The target was a PqqD family protein from a Betaproteobacteria bacterium.

Target sequence: MENEVARGFPEFHTAGFGGPVTIPVKRLDGLILRKVQQDLLLLDTESHQIHQLNETASFIWDNWEQVPDPVEIARLLAQKFDVEEQVVLNDVSAMVGRLRELKLLVV

Starting nanobody, numbered sequentially along the chain like the target: QVQLVESGGGLVQPGGRLRLSCAASGFTSTPEFTQWYRQSPGTERELVAAITDDGSQTDYGDSVKGRFTISRDNAKTTVYLEMNSLKPEDTATYYCSAYSQGRSYWGRGTQVTVSS

This is the structural model for those sequences.
């Protein structure tokens, strides 16, 4: 079929930034999830660790399948909490990095 | 006082069956996770099975998938581990653990020995 990302010249358009860099995805195996109030609890059955994700991290996790983009997640969070978008983006970026370190988002 | 009490361990022949029970008392609410772990002498403790408070999600260690089943009773005070097709490699002390309100709790363990 077609490659939609490869089209759109003559001007440089942002869709071309998506080269071979892999976007991390939610790990599906070896996790048991339980929502408690605003937090998400994850039991990692492979590492035997239990993680408690605060409201921000839970929002990232809940929305990552549909919106695997820290910038857009930050916009959504900034609207939700009526907070400066750049501050939220810094926090989201750090949380995404942390989720990767914990192997909850994987490449 | 929070307590987890395991029972149902014993000596069984290869290919046999056992049902372990973990009775929980003293919790203010059903623990968010309850797990079975096991440990043989000279090895690290390994996760055997885990279940959520509402029973909606379960998971198993690779070495027991398809042979063991974790479940909980309707009153949510007891978690079970049905062990089928037991092998000598399943010989271990089995521990119940529960995670509730930010803390992990452990039982004292029950011995399972699979031997001719």

All structures and binding outcomes here were predicted by computation, and none was measured.

The first round tried D59K in CDR2, and predicted binding suffered greatly. In the starting design, the binder's D59 lay against target I32 and T45 and formed a hydrogen bond with T45. With lysine there, the complex could not be modelled reliably. Lysine is longer, reverses the charge and cannot accept a hydrogen bond through its side chain, so this site probably suited a short, acidic acceptor. The starting design remained the reference, the best so far.

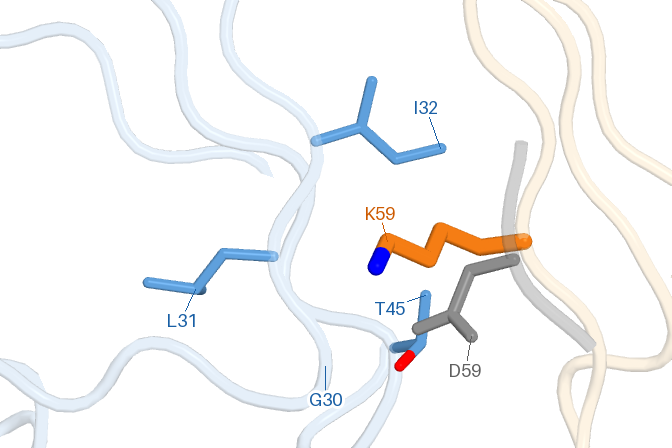
D59K is shown near target I32 and T45, with the old side chain in gray, the new one in orange and target residues in blue. These views use one predicted model apiece and draw its polar contacts as dashes; the description keeps to bonds found in a majority of the models.

Round 2 combined E32I in CDR1 with T52L in CDR2, which improved predicted affinity. The new isoleucine rested on target R34 and L41, as the glutamate had. The binder's T52 had only grazed target I32 and L33, whereas leucine settled against I32 and R34. Added nonpolar contact with the isoleucine and the arginine's hydrocarbon stem may have helped, though this round could not apportion the credit. Both replacements entered the reference.

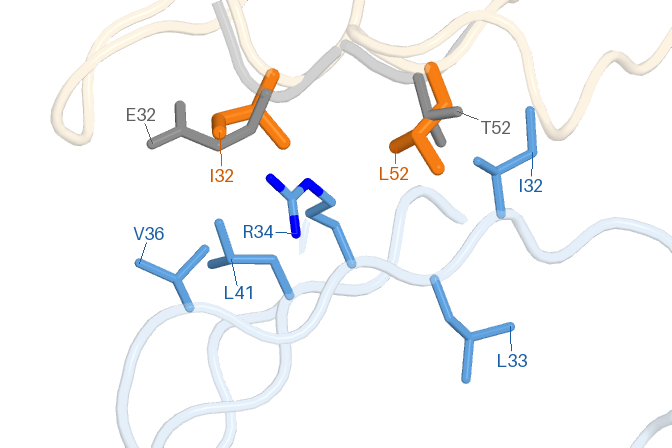
E32I and T52L are shown with target I32, L33, R34, V36 and L41.

With F33Y, D53N and T58S in round 3, the binder was expected to bind far less avidly. No dependable pose emerged. In the reference, CDR1's F33 sat among target I32, R34, L41, L42, L43 and I50, CDR2's D53 made a salt bridge to target R34, and T58 only brushed target I32. A hydroxyl on a mostly nonpolar surface and the loss of a charge pair were both plausible costs. All three replacements were dropped.

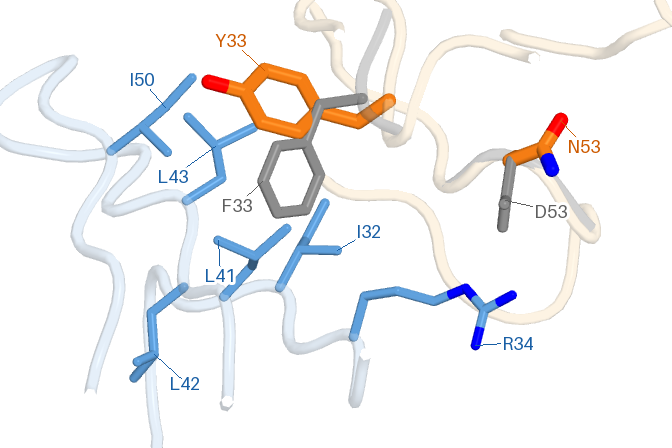
F33Y and D53N are laid onto the reference pose beside target I32, R34, L41, L43 and I50.

Under round 4's F33I, A50I and D59P, modelled binding was worse. Of the phenylalanine's broad footprint, isoleucine at binder position 33 kept only target L43 and I50. The larger side chain at binder position 50 reached target I32 and L43, which alanine had scarcely met. Proline at 59 stayed against target I32 but gave up the hydrogen bond to T45.

Elsewhere, the binder's I32 gained target V36 and its Y99 bonded to target Q52, but its L52 left R34 and its Q57 lost both target I32 and a hydrogen bond to the L33 backbone. The gains apparently did not cover the losses, and the reference stood.

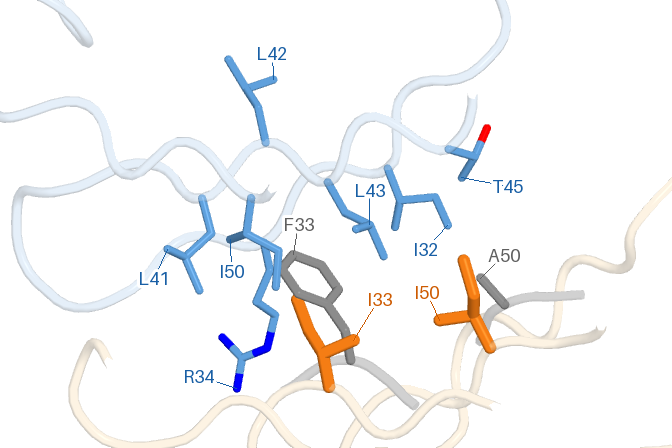
F33I and A50I are shown with target I32, L41, L43, T45 and I50.

Round 5 brought F33V, L52I and D59W, and predicted binding suffered. The placement on the target was too uncertain to read new contacts from. Valine offered much less surface than the binder's F33, isoleucine changed the shape presented to target I32 and R34, and tryptophan put a bulky ring where aspartate had bonded to target T45. Any of these could have contributed, and none was kept.

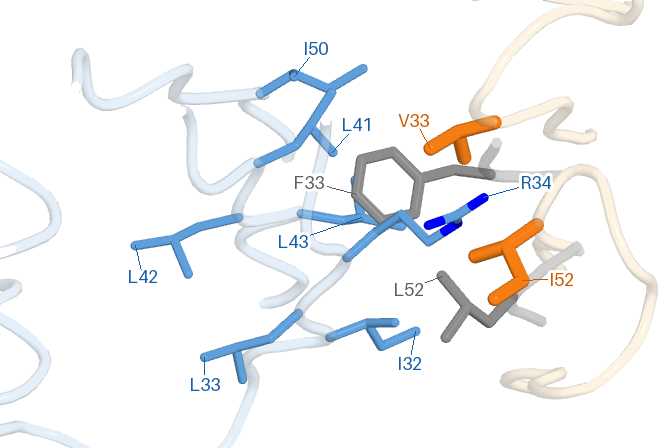
F33V and L52I are shown with target I32, R34, L41, L43 and I50.

The replacements of round 6, F33Y, A50L and Y99A, weakened predicted affinity. Again there was no trustworthy pose. In CDR3, Y99 had covered target L41 and I50, which alanine would probably be too short to do. The added hydroxyl at binder position 33 and the bulk at 50 might also have fitted poorly around target L43. The reference was unchanged.

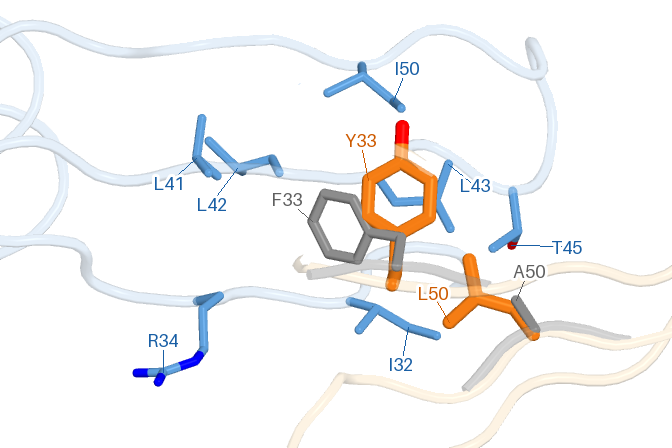
F33Y and A50L are laid onto the reference pose near target I32, L41, L43, T45 and I50.

With Q57L, D59M and Y99V in round 7, the binder was predicted to hold the target much less tightly. The model settled on no clear arrangement. Leucine and methionine could not reproduce the hydrogen bonds from the binder's Q57 to the target L33 backbone and from its D59 to target T45, while valine removed the ring beside target L41 and I50. Nonpolar side chains seemed poor substitutes for these specific contacts, and the set was discarded.

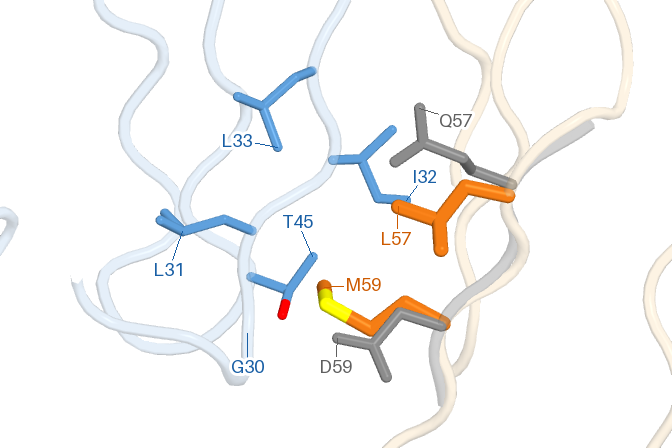
D59M and Q57L are laid onto the reference pose beside target L31, I32, L33 and T45.

Under I32E alone, in round 8, computed binding was worse. Both side chains lay against target R34 and L41, so the contacts did not explain the difference. The result did show that isoleucine was preferred at binder position 32 while leucine occupied 52, and it stayed in the reference.

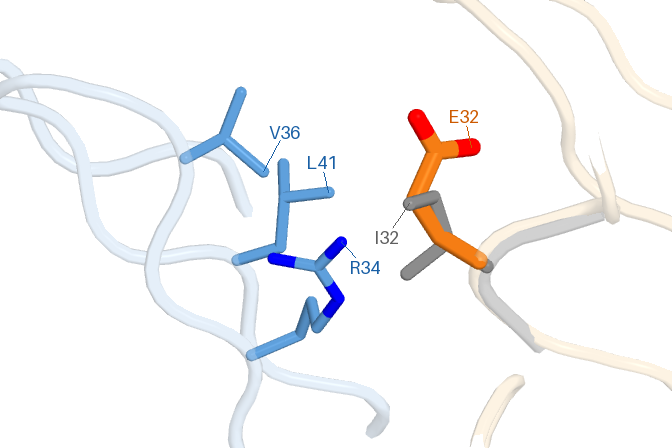
I32E is shown with target R34, V36 and L41.

Round 9 paired L52P with S104Q in CDR3, and predicted binding declined. Proline met target I32 and R34 as leucine had, and binder position 104 still only skimmed target I50. The binder's I32 picked up target V36 and its D54 picked up R34, while its Q57 moved its hydrogen bond from the backbone of target L33 to that of L31. Proline restricts the backbone and may have reshaped CDR2, but the cause of the decline was unclear. The pair was set aside.

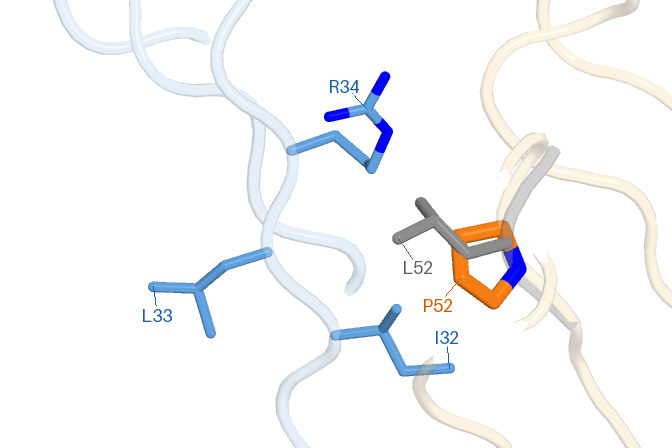
L52P is shown with target I32, L33 and R34.

Round 10 applied I32E, L52P and S104Q together, which improved predicted affinity. The nanobody shifted on the target. Its E32 now lay against target V36 as well as R34 and L41, P52 kept only target I32, and Q104 had no lasting contact. The binder's D54 formed a salt bridge with target R34, its A50 met L43, and its Q35 moved from L43 to target I50. Its F33 lost target L42, and its Y37 lost H48.

These were the very replacements that had fared worse in rounds 8 and 9. Their value therefore depended on one another, perhaps because only the combination supported the shifted pose and its added charge pair. All three were carried forward.

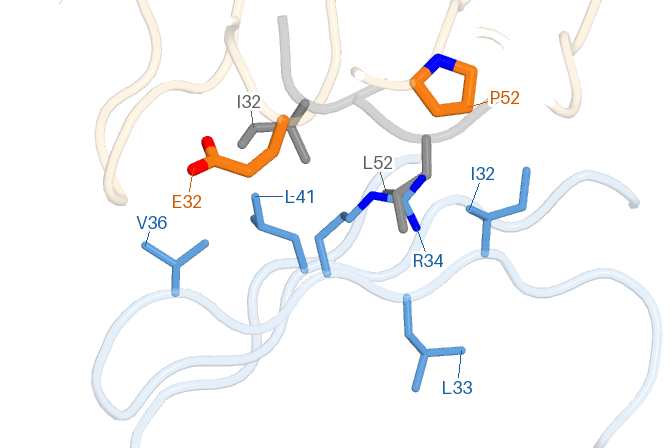
I32E and L52P are shown with target I32, L33, R34, V36 and L41.

With Q35N in CDR1 and Y99H in round 11, the binder was expected to bind more avidly. The shorter asparagine drew back from target I50, leaving only a faint contact, while histidine covered target L41 and I50 as tyrosine had. A ring thus remained on this nonpolar patch, but the contacts gave no evident reason for the gain. The pair joined the reference.

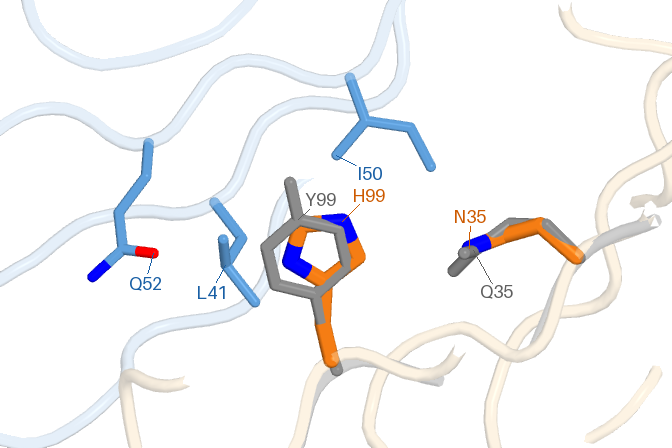
Y99H and Q35N are shown with target L41, I50 and Q52.

Under round 12's T34S and H99Y, modelled binding was essentially unaffected. Neither threonine nor serine at binder position 34 made a persistent contact with the target, and tyrosine took over histidine's place on target L41 and I50. The similar outcome was consistent with these unchanged contacts, and the reference was retained.

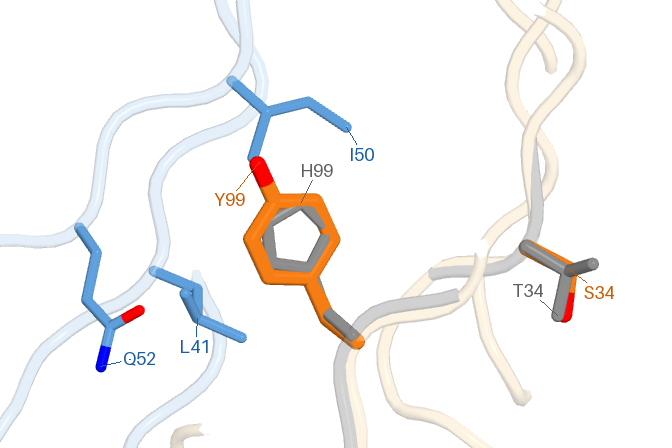
H99Y and T34S are shown with target L41, I50 and Q52.

Round 13 introduced F33I, N35T and D53S, and predicted binding suffered severely. No credible pose was found. The binder's N35 had hardly engaged target I50, so the likelier costs were the loss of the F33 ring from the main nonpolar patch and of the D53 charge beside target R34. Their effects could not be separated, and nothing was kept.

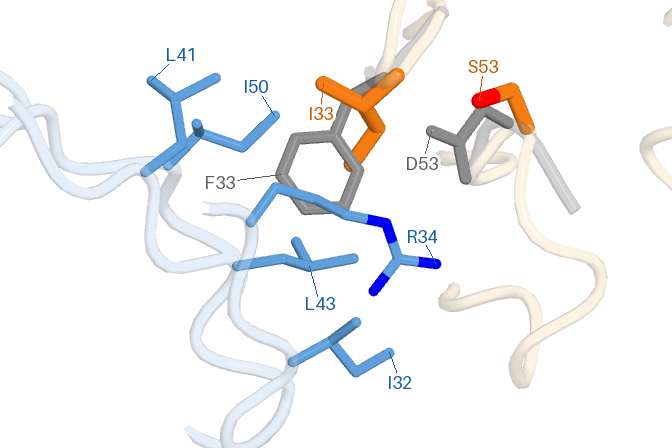
F33I and D53S are laid onto the reference pose near target I32, R34, L41, L43 and I50.

In round 14, P52N weakened predicted affinity. Proline had rested on target I32, whereas asparagine only glanced off R34. The change spread to other binder residues: F33 lost target I50, A50 lost L43, and D54 lost its salt bridge to R34. A polar amide here may have disturbed the seating of CDR2 and its neighbours. Proline stayed.

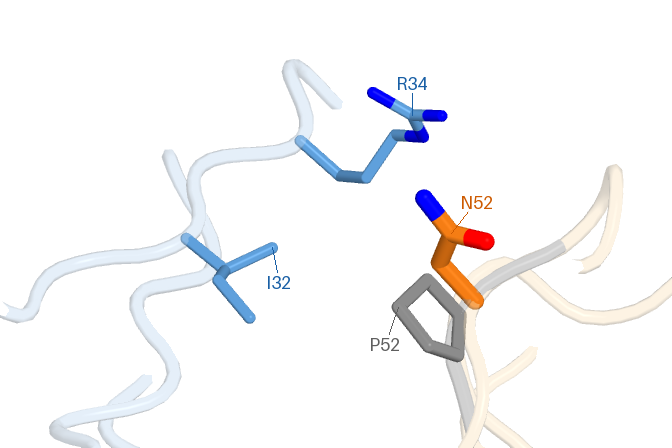
P52N is shown with target I32 and R34.

With H99Y alone in round 15, the binder was predicted to bind much as before. Either ring lay against target L41 and I50, suggesting that this patch accepted both. Histidine remained in the reference.

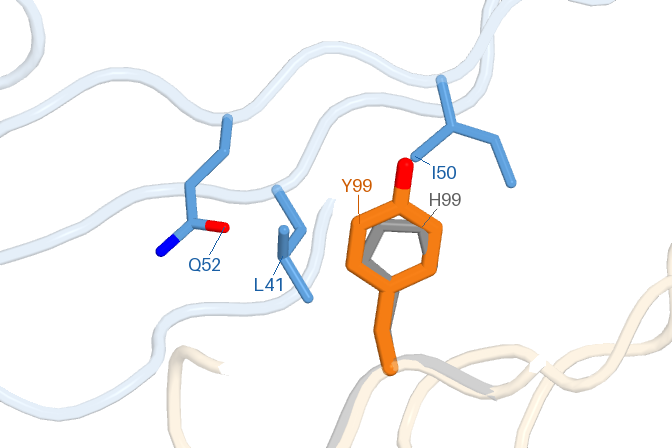
H99Y is shown with target L41, I50 and Q52.

Under N35Q in round 16, computed binding was about the same. The longer glutamine regained contact with target I50, but the binder's G102 lost a backbone hydrogen bond to target Q52, and the two changes may have offset each other. Since undoing either replacement from round 11 made little difference, neither could take sole credit for that gain. Asparagine was retained.

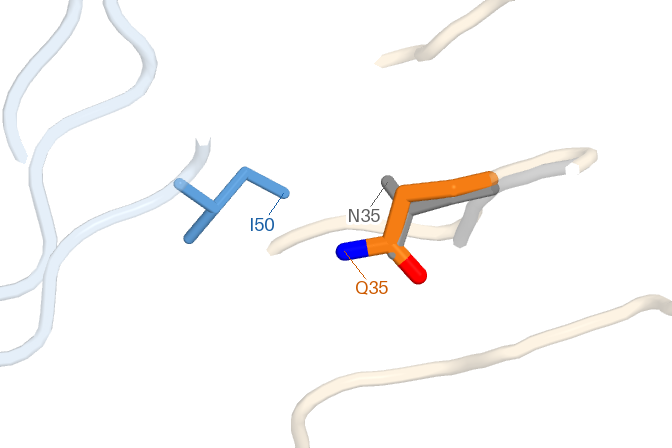
N35Q is shown with target I50.

Round 17 combined N35Q, D59N and H99S, and predicted binding fell sharply. The pose could not be established. In this reference, the binder's D59 lay against target L43, T45 and H48, with its hydrogen bond now going to H48. Asparagine kept the shape but removed the charge, and serine took the ring away from target L41 and I50. Because N35Q alone had been tolerated, one or both of these were probably responsible. The set was rejected.

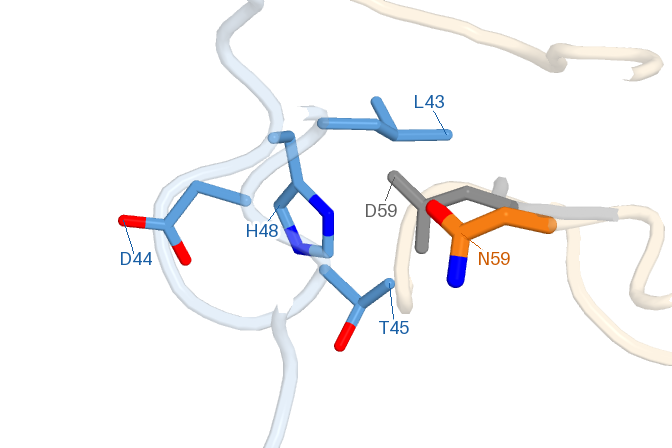
D59N is shown with target L43, D44, T45 and H48.

Round 18 tried P52A, which improved predicted affinity. Alanine gave up proline's contact with target I32 and only grazed R34, but the binder's Q57 gained a hydrogen bond to R34. Asparagine had also left target I32 yet fared worse, so the benefit may have come from a small, nonpolar side chain that let its neighbours settle around the arginine. Alanine was kept.

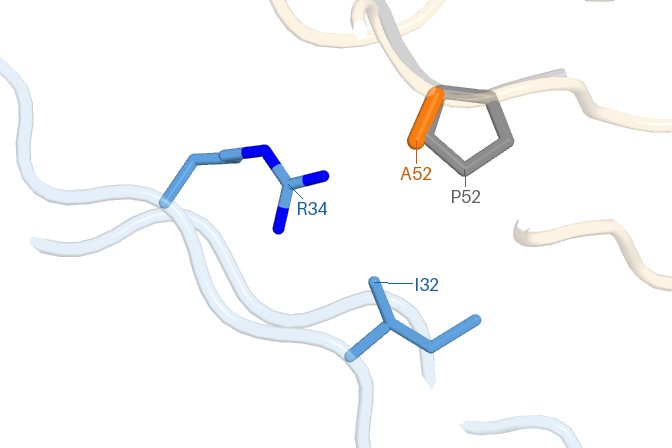
P52A is shown with target I32 and R34.

This design was the best overall, with a confidently modelled interface and far better predicted binding than the start. Its net replacements were Q35N, T52A, Y99H and S104Q.

Final sequence: QVQLVESGGGLVQPGGRLRLSCAASGFTSTPEFTNWYRQSPGTERELVAAIADDGSQTDYGDSVKGRFTISRDNAKTTVYLEMNSLKPEDTATYYCSAHSQGRQYWGRGTQVTVSS

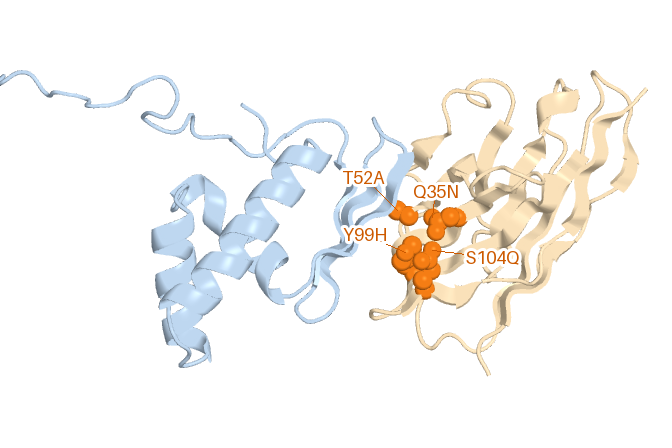
The whole final complex is shown with the target in pale blue, the binder in pale orange and the side chains that differ from the start as orange spheres.

The predictions favored a binder that covered the nonpolar strand surface formed by target I32, L41, L43 and I50. The binder's F33 spanned this patch, with A50 against L43 and a ring at position 99, histidine or tyrosine, over L41 and I50. Every variant that replaced F33 or removed the ring at 99 fared worse, although each also carried other replacements.

Polar partners were favored at two further sites. Target R34 took salt bridges from the binder's D53 and D54 and a hydrogen bond from Q57, with E32 lying alongside. Target H48 took hydrogen bonds from the binder's D59, the Y60 backbone and D62, and was flanked by framework L47. Alanine served best at binder position 52 in this pose, while the preference at 32 depended on the accompanying residues.

The predictions argued against lysine at binder position 59 and asparagine at 52, each tested alone, and less directly against removing the acids at 53 and 59 or trading hydrogen-bonding side chains for nonpolar ones.